# Design review: a minibinder against a Zn-ribbon domain protein from Sphingobacterium

## The target and its site

The target is a DUF2116 family Zn-ribbon domain-containing protein from Sphingobacterium; the sequence used may be one domain of it.

Target sequence: MKIAERVCIECNSTLKGRSDKRFCDDGCRNNYNNRLNSNQTSYVRTVNAVLRKNRKILMESLTEGHKVKVDKTILIEAGFQFDFFTHQYKTTAGKVYIFVYEYGYLPLKDDQFLLVKKFE

The binder is a 71-residue minibinder.

Starting design: VHRETYAVRFEGEEFYLIMDDYDNMKILPEKSRRFNAFFFYLLDIIDEEGDALAQALAEFEKRGIKFRRVQ

Here is the predicted structure of the unmutated complex.
Amino acid sequence: MKIAERVCIECNSTLKGRSDKRFCDDGCRNNYNNRLNSNQTSYVRTVNAVLRKNRKILMESLTEGHKVKVDKTILIEAGFQFDFFTHQYKTTAGKVYIFVYEYGYLPLKDDQFLLVKKFE
Amino acid sequence: VHRETYAVRFEGEEFYLIMDDYDNMKILPEKSRRFNAFFFYLLDIIDEEGDALAQALAEFEKRGIKFRRVQ
């Protein structure tokens, strides 16, 4: 029988027992897995926060309406991030509205945007 | 600013289309089953280079969509 020195992946304590054992107990295994899951979801949380901020900017710029024309500086000064959206709608005429959830926009000439709101 | 309101019969439901002098638009009621269908229909027929209300009314007449001006 060969005895090799092995350590817990989480706490670095010497492991005893089966050669395929990776953690000293369930506490270390759970801590390790929780850190991995937290790292994996951090980017998702960041993107979701950007999407929520973009949605709020559009909502506040529209107020109570369903279609409003605004100057593009309204979005830029509020910190709108144009790379982050949920989906697009292409009209029969070929215009492409970009949506962040129920709120959308269409770039216009003369540095303006058409903001729109559908029902959720 | 002046607003015009039209009652529009779309796919069996009545909507109020409210437009102002700047082509800003509001549609009521929001909690209608056909709201999004009417909303996207309006987006398909309105051209940003023209009078949005005139474009919508002309298309309603062409397609037989009933409408009336409301006080």

Every structure and outcome described here was computed, not measured; the effects are plausible predictions that no experiment has checked.

The site is mostly target strands, with a few loop residues at the edges. It is rich in lysine (Lys67, Lys69, Lys95, Lys109, Lys117, Lys118) and also offers greasy and aromatic surface: Val68, Tyr89, Tyr97, Phe99, Leu108, Val116 and Phe119. In the starting design, binder strand 3 ran along target residues 64 to 68, while helix 1 covered the aromatic patch and the stretch from Val116 to Phe119. Binder loops reached Lys117 on one side and Lys95 on the other.

## Helix 1 opposite Tyr89 and Thr92

The first replacement was aspartate 44 to asparagine, on binder helix 1. The aspartate hydrogen-bonded to target Tyr89. Predicted binding was improved, and asparagine 44 entered the running best. The new side chain kept the bond to Tyr89, added hydrogen bonds to Thr92, including its backbone, and packed on Thr91. A likely reason is that a neutral amide can both donate and accept hydrogen bonds, which a charged carboxylate cannot.

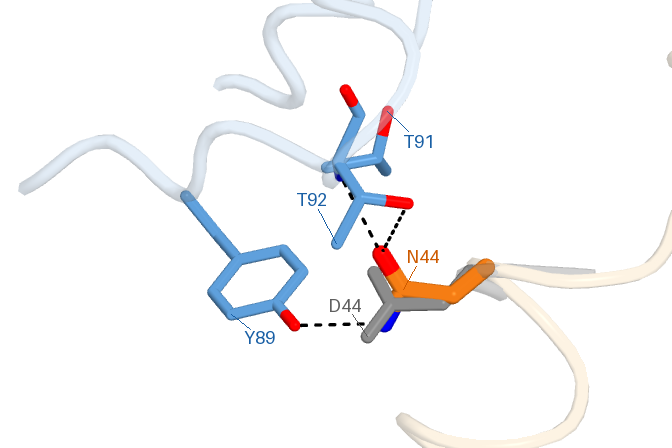
Aspartate 44 to asparagine, with the old side chain in gray, the new one in orange and target residues Tyr89, Thr91 and Thr92 in blue. In every panel, a dashed line is a polar contact in that particular model; the text goes by what most predictions agree on, which may be fewer bonds.

## Strand 3 and the Phe119 contact

The next design carried methionine 25 to glutamine, in binder strand 3. The methionine side chain packed on target Lys67, while its backbone paired with His66 and Lys67. Predicted affinity was far lower, and the running best stayed as it was. The model did not settle on a placement for this variant, so its contacts cannot be read. Glutamine is similar in length but polar, which probably suits this packing position less well.

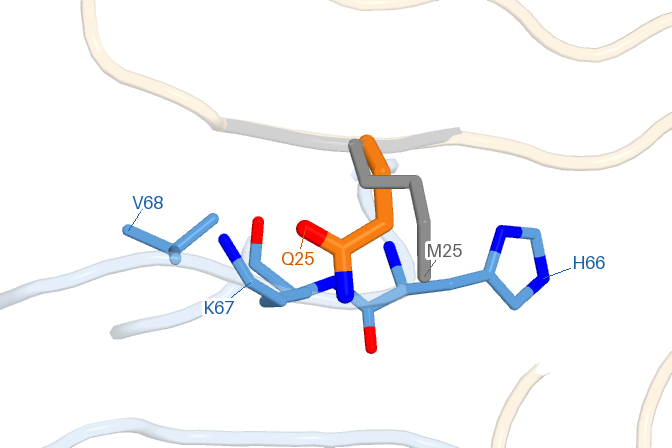
Methionine 25 to glutamine, laid onto the earlier design's pose, near target residues His66, Lys67 and Val68.

Asparagine 36 to lysine followed, on helix 1. The asparagine side chain hydrogen-bonded to the backbone of target Phe119 and packed on that residue. The replacement was expected to reduce affinity severely and was not kept. Again no reliable placement emerged. Lysine is longer and positively charged, a doubtful fit beside target Lys117 and Lys118.

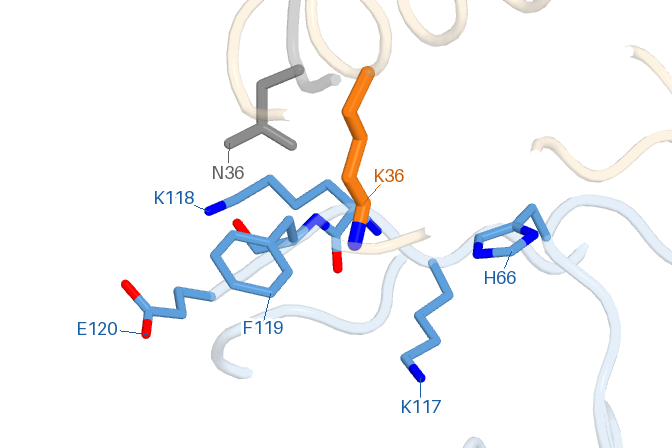
Asparagine 36 to lysine, laid onto the earlier design's pose, near target residues Lys117, Lys118 and Phe119.

Another design paired aspartate 23 to lysine with asparagine 36 to glutamine. Aspartate 23, in strand 3, made a backbone hydrogen bond to target Lys67; asparagine 36 held Phe119 as before. The modelled interface deteriorated badly, and the running best was unchanged. With no dependable pose, the two effects cannot be separated. Lysine 23 would put like charge near Lys67, and glutamine 36 is longer than asparagine; either could have contributed.

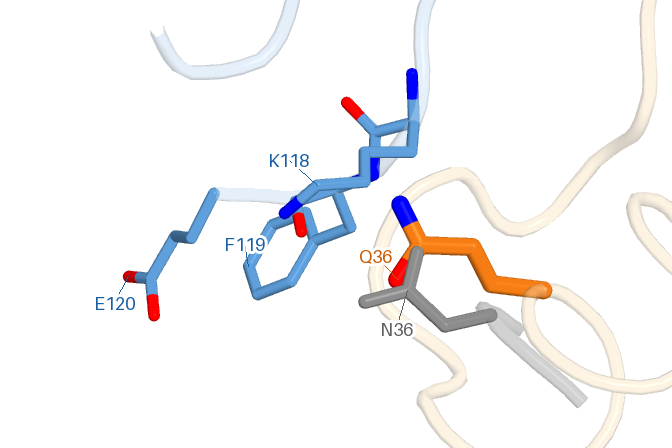
Asparagine 36 to glutamine, laid onto the earlier design's pose, near target residues Lys118, Phe119 and Glu120.

Methionine 25 was then replaced by lysine, together with glutamate 49 to glutamine. Methionine 25 still packed on target Lys67, while glutamate 49, in a loop, only grazed Lys109. Predicted binding was strongly reduced, and neither replacement was carried forward. The model gave no trustworthy contacts for the pair. Placing a lysine against Lys67 brings two positive charges together, a plausible part of the loss, though the change at 49 was not tested separately.

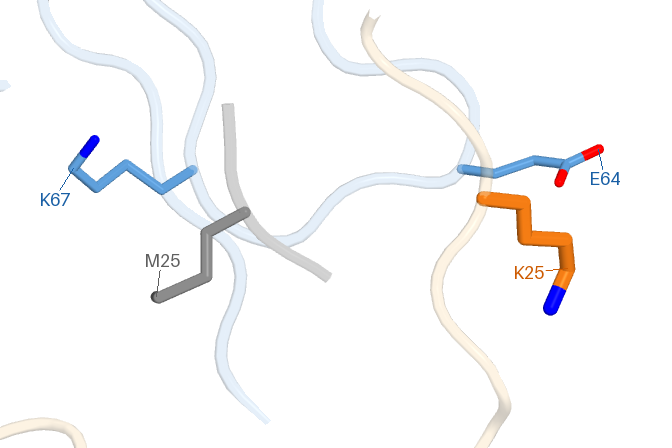
Methionine 25 to lysine, laid onto the earlier design's pose, near target residues Glu64 and Lys67.

## Strand 3 and helix 1 changed together

One design combined methionine 25 to glutamine with asparagine 44 to phenylalanine. The methionine packed on Lys67, and asparagine 44 bonded to Tyr89 and Thr92. Predicted affinity decreased greatly, and the running best stood. No contacts could be assigned with confidence. Glutamine 25 alone had already been enough for a large loss, so this design says little about phenylalanine 44, although that side chain cannot replace the asparagine's hydrogen bonds.

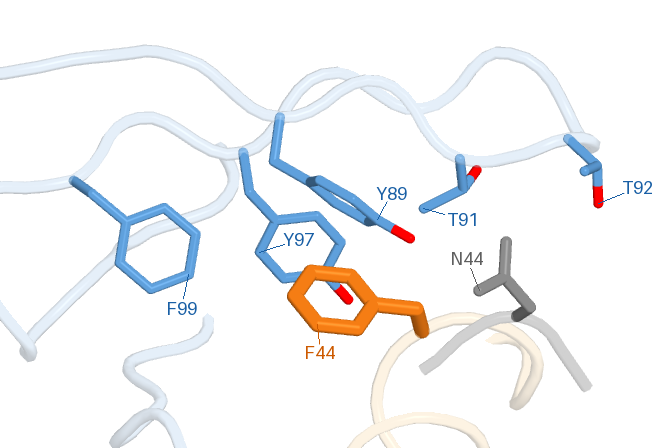
Asparagine 44 to phenylalanine, near target residues Tyr89, Thr91, Thr92, Tyr97 and Phe99.

Three replacements came next: isoleucine 27 to valine, phenylalanine 39 to alanine and asparagine 44 to tyrosine. Isoleucine 27 made a backbone hydrogen bond to target His66, phenylalanine 39 packed on Val116, Lys117 and Lys118, and asparagine 44 held Tyr89 and Thr92. The design was expected to bind far more weakly and was set aside. Its pose was too uncertain to interpret. Alanine 39 gives up a large aromatic surface, which may have mattered, but the blame cannot be divided.

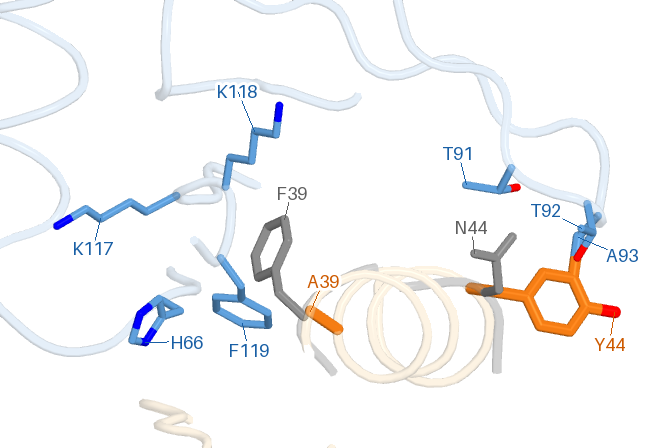
Asparagine 44 to tyrosine and phenylalanine 39 to alanine, near target residues Thr91, Thr92, Lys117 and Lys118.

## The loops on either side of helix 1

Glutamate 30 to serine was combined with alanine 52 to leucine. Glutamate 30, in the loop before helix 1, hydrogen-bonded to and packed on target His66 and formed a salt bridge with Lys117. Alanine 52, on helix 2, had only slight contact with Lys67. Predicted binding was reduced by a wide margin, leaving the running best in place. The binder shifted: serine 30 had no steady contact, leucine 52 still only grazed Lys67, and strand 3 lost contacts with Gly65 and Lys67. Glutamate 48 gained a hydrogen bond to Tyr97. Serine has no charge to offer Lys117, a likely contributor.

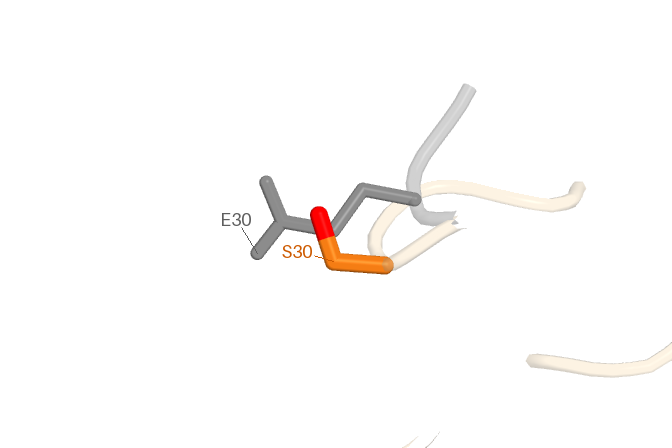
Glutamate 30 to serine, with the old binder laid onto the new pose and no target residue close enough to be drawn.

Another triple changed lysine 31 to arginine, asparagine 44 to serine and glutamate 48 to aspartate. Lysine 31 packed on target Phe119, asparagine 44 held Tyr89 and Thr92, and glutamate 48 formed a salt bridge with Lys95 and packed on Leu108. The modelled interface again deteriorated sharply, and nothing was kept. Two of these replacements preserved charge and the third was small, yet no firm pose resulted. The contacts do not explain which change was responsible.

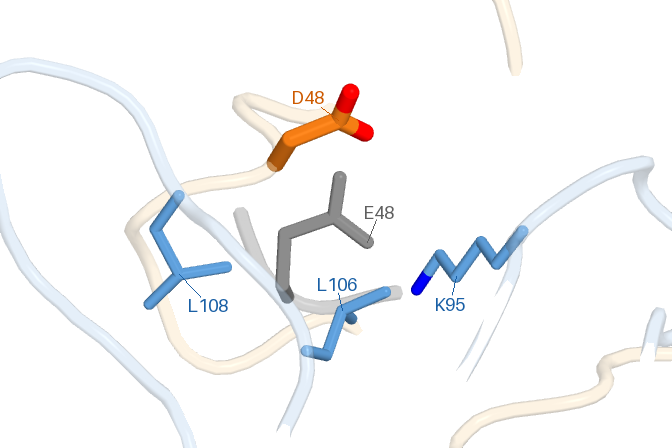
Glutamate 48 to aspartate, near target residues Lys95, Leu106 and Leu108.

## Phenylalanine 39 and its surroundings

The next triple was aspartate 23 to glutamine, isoleucine 27 to alanine and phenylalanine 39 to leucine. The first two residues made backbone hydrogen bonds to target Lys67 and His66, respectively; phenylalanine 39 packed on Val116, Lys117 and Lys118. Predicted affinity was much lower, and the running best did not change. No contacts could be trusted. Glutamine removes a negative charge near Lys67, and the other two replacements reduce greasy bulk, but their shares remain unknown.

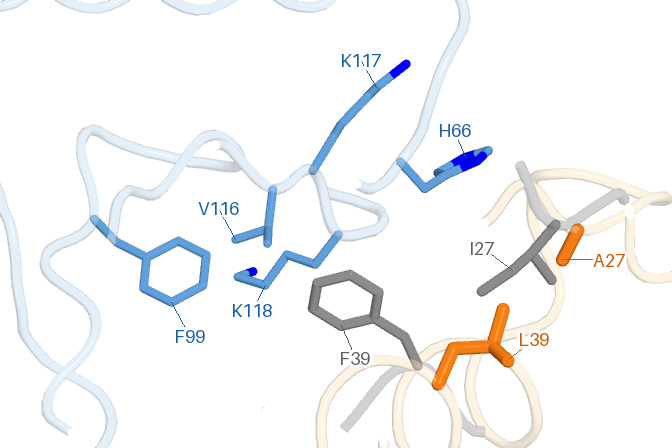
Phenylalanine 39 to leucine and isoleucine 27 to alanine, laid onto the earlier design's pose, near target residues His66, Val116, Lys117 and Lys118.

Phenylalanine 39 to leucine then appeared with glutamate 48 to glycine. The phenylalanine covered Val116, Lys117 and Lys118, while glutamate 48 paired with Lys95 and packed on Leu108. Predicted binding was improved, and both replacements joined the running best. Leucine 39 packed only on Lys118, and glycine 48 had slight contact with Lys69, Leu108 and Leu114. Elsewhere, aspartate 23 gained a salt bridge with Lys67, leucine 43 packed on Val116 and glutamate 49 on Leu108, while lysine 26 lost its packing on Gly65. These gains may have outweighed the lost contacts, but neither replacement can be credited alone.

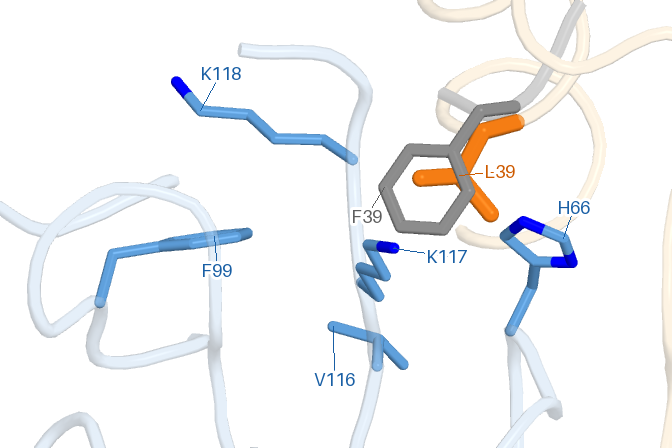
Phenylalanine 39 to leucine, near target residues Phe99, Val116, Lys117 and Lys118.

## Leucine 43 and the neighbouring contacts

Leucine 43 to methionine was a single replacement on helix 1. The leucine packed on target Tyr97 and Val116. Predicted affinity decreased severely, and leucine stayed. This was surprising, because methionine touched Tyr89 and Phe99 as well as the original two residues, and glycine 48 gained a backbone hydrogen bond to Lys69. Isoleucine 46 lost its packing on Lys67, but the contacts do not account for so large a drop.

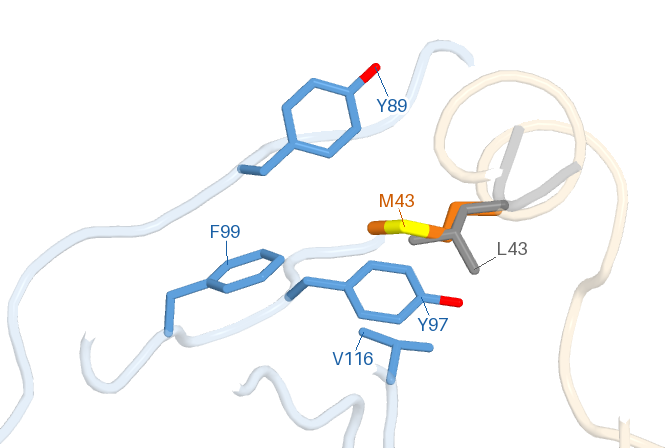
Leucine 43 to methionine, near target residues Tyr89, Tyr97, Phe99 and Val116.

Glutamate 30 to proline tested the loop position by itself. The glutamate still bonded to and packed on His66, packed on Phe119 and paired with Lys117. The replacement was expected to reduce affinity drastically and was rejected. Proline only brushed His66 and Phe119, despite new backbone hydrogen bonds from isoleucine 46 to Lys95 and glycine 48 to Lys69. Losing the negative charge opposite Lys117 is a likely cause.

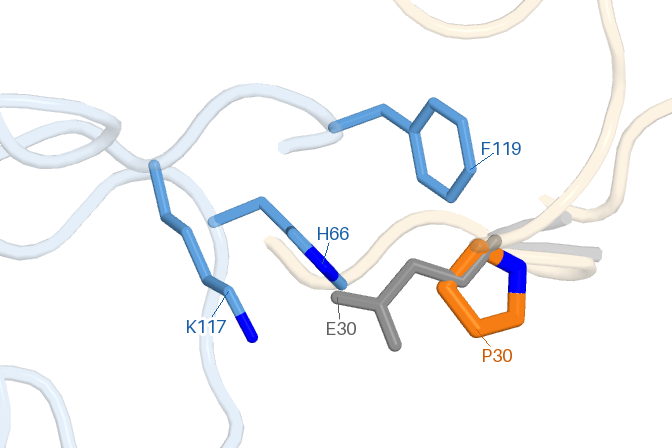
Glutamate 30 to proline, near target residues His66, Lys117 and Phe119.

Alanine 52 to serine changed a helix 2 residue that had little contact with target Lys67. Predicted binding was essentially unchanged, and the running best kept alanine. Serine 52 hydrogen-bonded to Lys67, and isoleucine 46 and glutamate 49 gained backbone hydrogen bonds to Lys95 and Lys69. Asparagine 24 lost its side-chain bond to the backbone of Lys69, so gains and losses may have balanced.

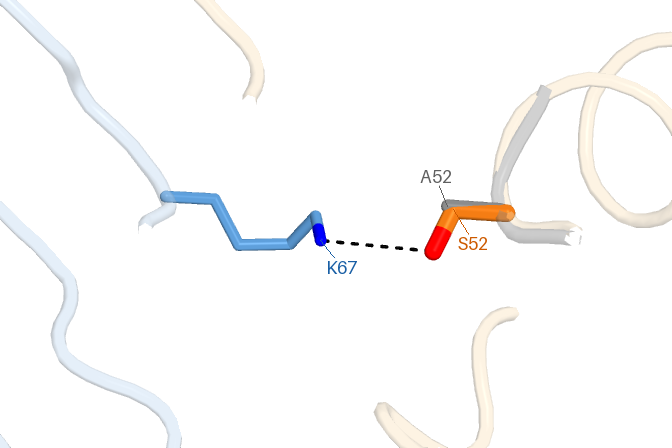
Alanine 52 to serine, near target residue Lys67.

Glycine 48 to alanine altered the loop that lay lightly against Lys69, Leu108 and Leu114. Predicted affinity held level, and glycine was retained. Alanine packed on Lys95 instead. The added methyl group is small, which probably explains the modest consequence.

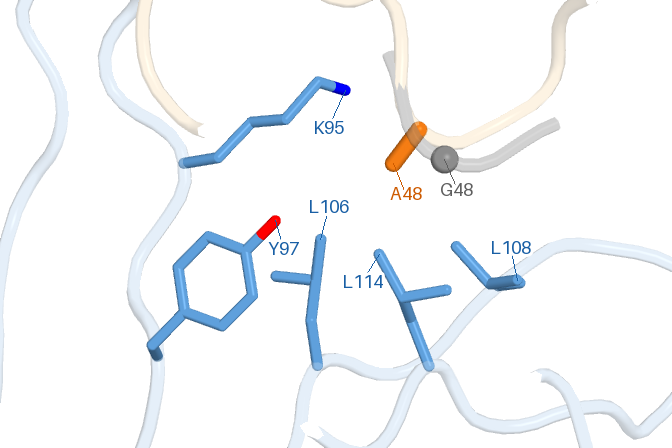
Glycine 48 to alanine, near target residues Lys95, Tyr97, Leu106, Leu108 and Leu114.

Leucine 43 was also replaced by asparagine, at the same contact with Tyr97 and Val116. The modelled interface deteriorated markedly, and the running best remained. No settled pose was available. A polar amide is probably a poor substitute for a greasy side chain here.

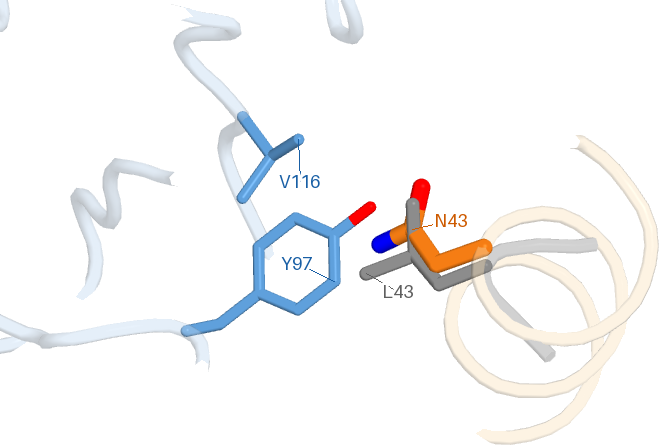
Leucine 43 to asparagine, laid onto the earlier design's pose, near target residues Tyr97 and Val116.

## Strand 3, helix 1 and helix 2 together

One further design combined lysine 26 to glutamate, leucine 39 to phenylalanine and alanine 52 to serine. Lysine 26 formed a salt bridge with target Glu64, leucine 39 packed on Lys118, and alanine 52 grazed Lys67. Predicted binding was improved, and all three replacements were adopted. Glutamate 26 packed on Gly65, phenylalanine 39 again covered Val116, Lys117 and Lys118, and serine 52 hydrogen-bonded to Lys67. Glutamate 49 gained a backbone hydrogen bond to Lys69, while asparagine 24 lost its bond to that residue's backbone. The larger aromatic surface at 39 may have helped. Serine 52 alone had made no difference, but the other two were not separated.

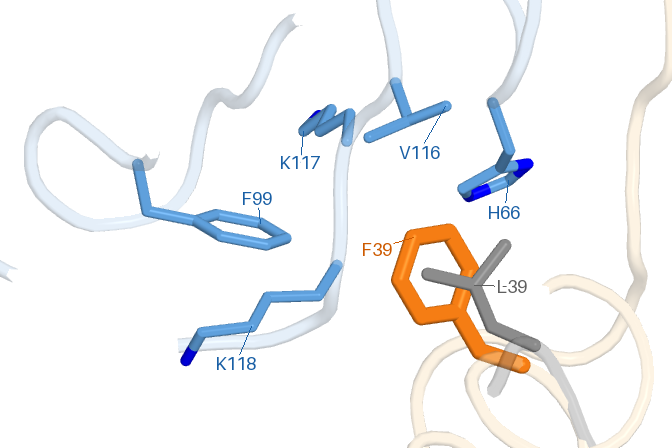
Leucine 39 to phenylalanine, near target residues Phe99, Val116, Lys117 and Lys118.

## The resulting complex

That last design was the overall best, with predicted affinity far higher than that of the starting design. It differed from the start at four positions: glutamate 26, asparagine 44, glycine 48 and serine 52. Position 39 had returned to its original phenylalanine.

Final design: VHRETYAVRFEGEEFYLIMDDYDNMEILPEKSRRFNAFFFYLLNIIDGEGDSLAQALAEFEKRGIKFRRVQ

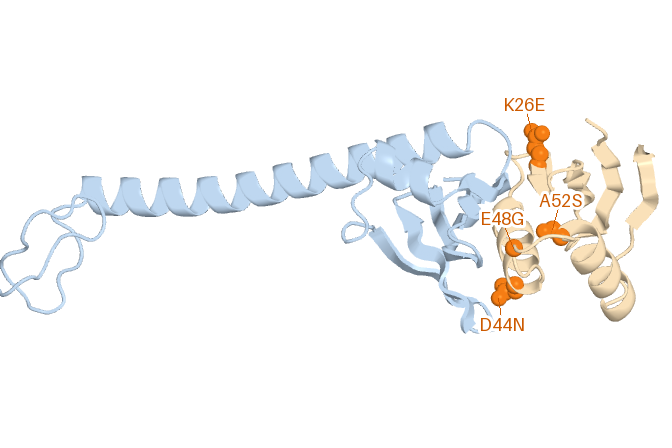
The whole final complex, with the target in pale blue, the binder in pale orange and the side chains that differ from the start as orange spheres.

## What this target wants from a binder

The predictions favor a greasy side chain at 25, against Lys67: methionine served, while glutamine alone brought a large loss and lysine did so in company. At 43, beside Tyr97, they favor leucine specifically, since even methionine was much worse for reasons the contacts leave open.

Glutamate 30 should keep its negative charge for Lys117 and its contact with His66. Proline alone was costly, and serine fared badly alongside another change. Asparagine 36 is best left to hold the Phe119 backbone: lysine alone was strongly unfavorable, and glutamine appeared only in a poor pair.

At 44, a neutral asparagine was favored over aspartate, with Tyr89 and Thr92 as its partners. Serine, tyrosine and phenylalanine were tried there only with other changes, so they remain unsettled. Phenylalanine at 39 offers broad contact with Val116, Lys117 and Lys118, but leucine also featured in an improved design, so the preference is tentative.

Small residues suit 48, where glycine and alanine were equivalent; whether losing glutamate there helped by itself is unknown. Serine and alanine were likewise interchangeable at 52. Glutamate at 26 is compatible with the best design, but its own effect is untested. Aspartate 23 and isoleucine 27 contribute backbone hydrogen bonds and were changed only in groups, so keeping them is the cautious choice.

Above all, the predictions advise against adding positive charge beside the target's lysines, or polar side chains where the binder packs on Lys67 and Tyr97.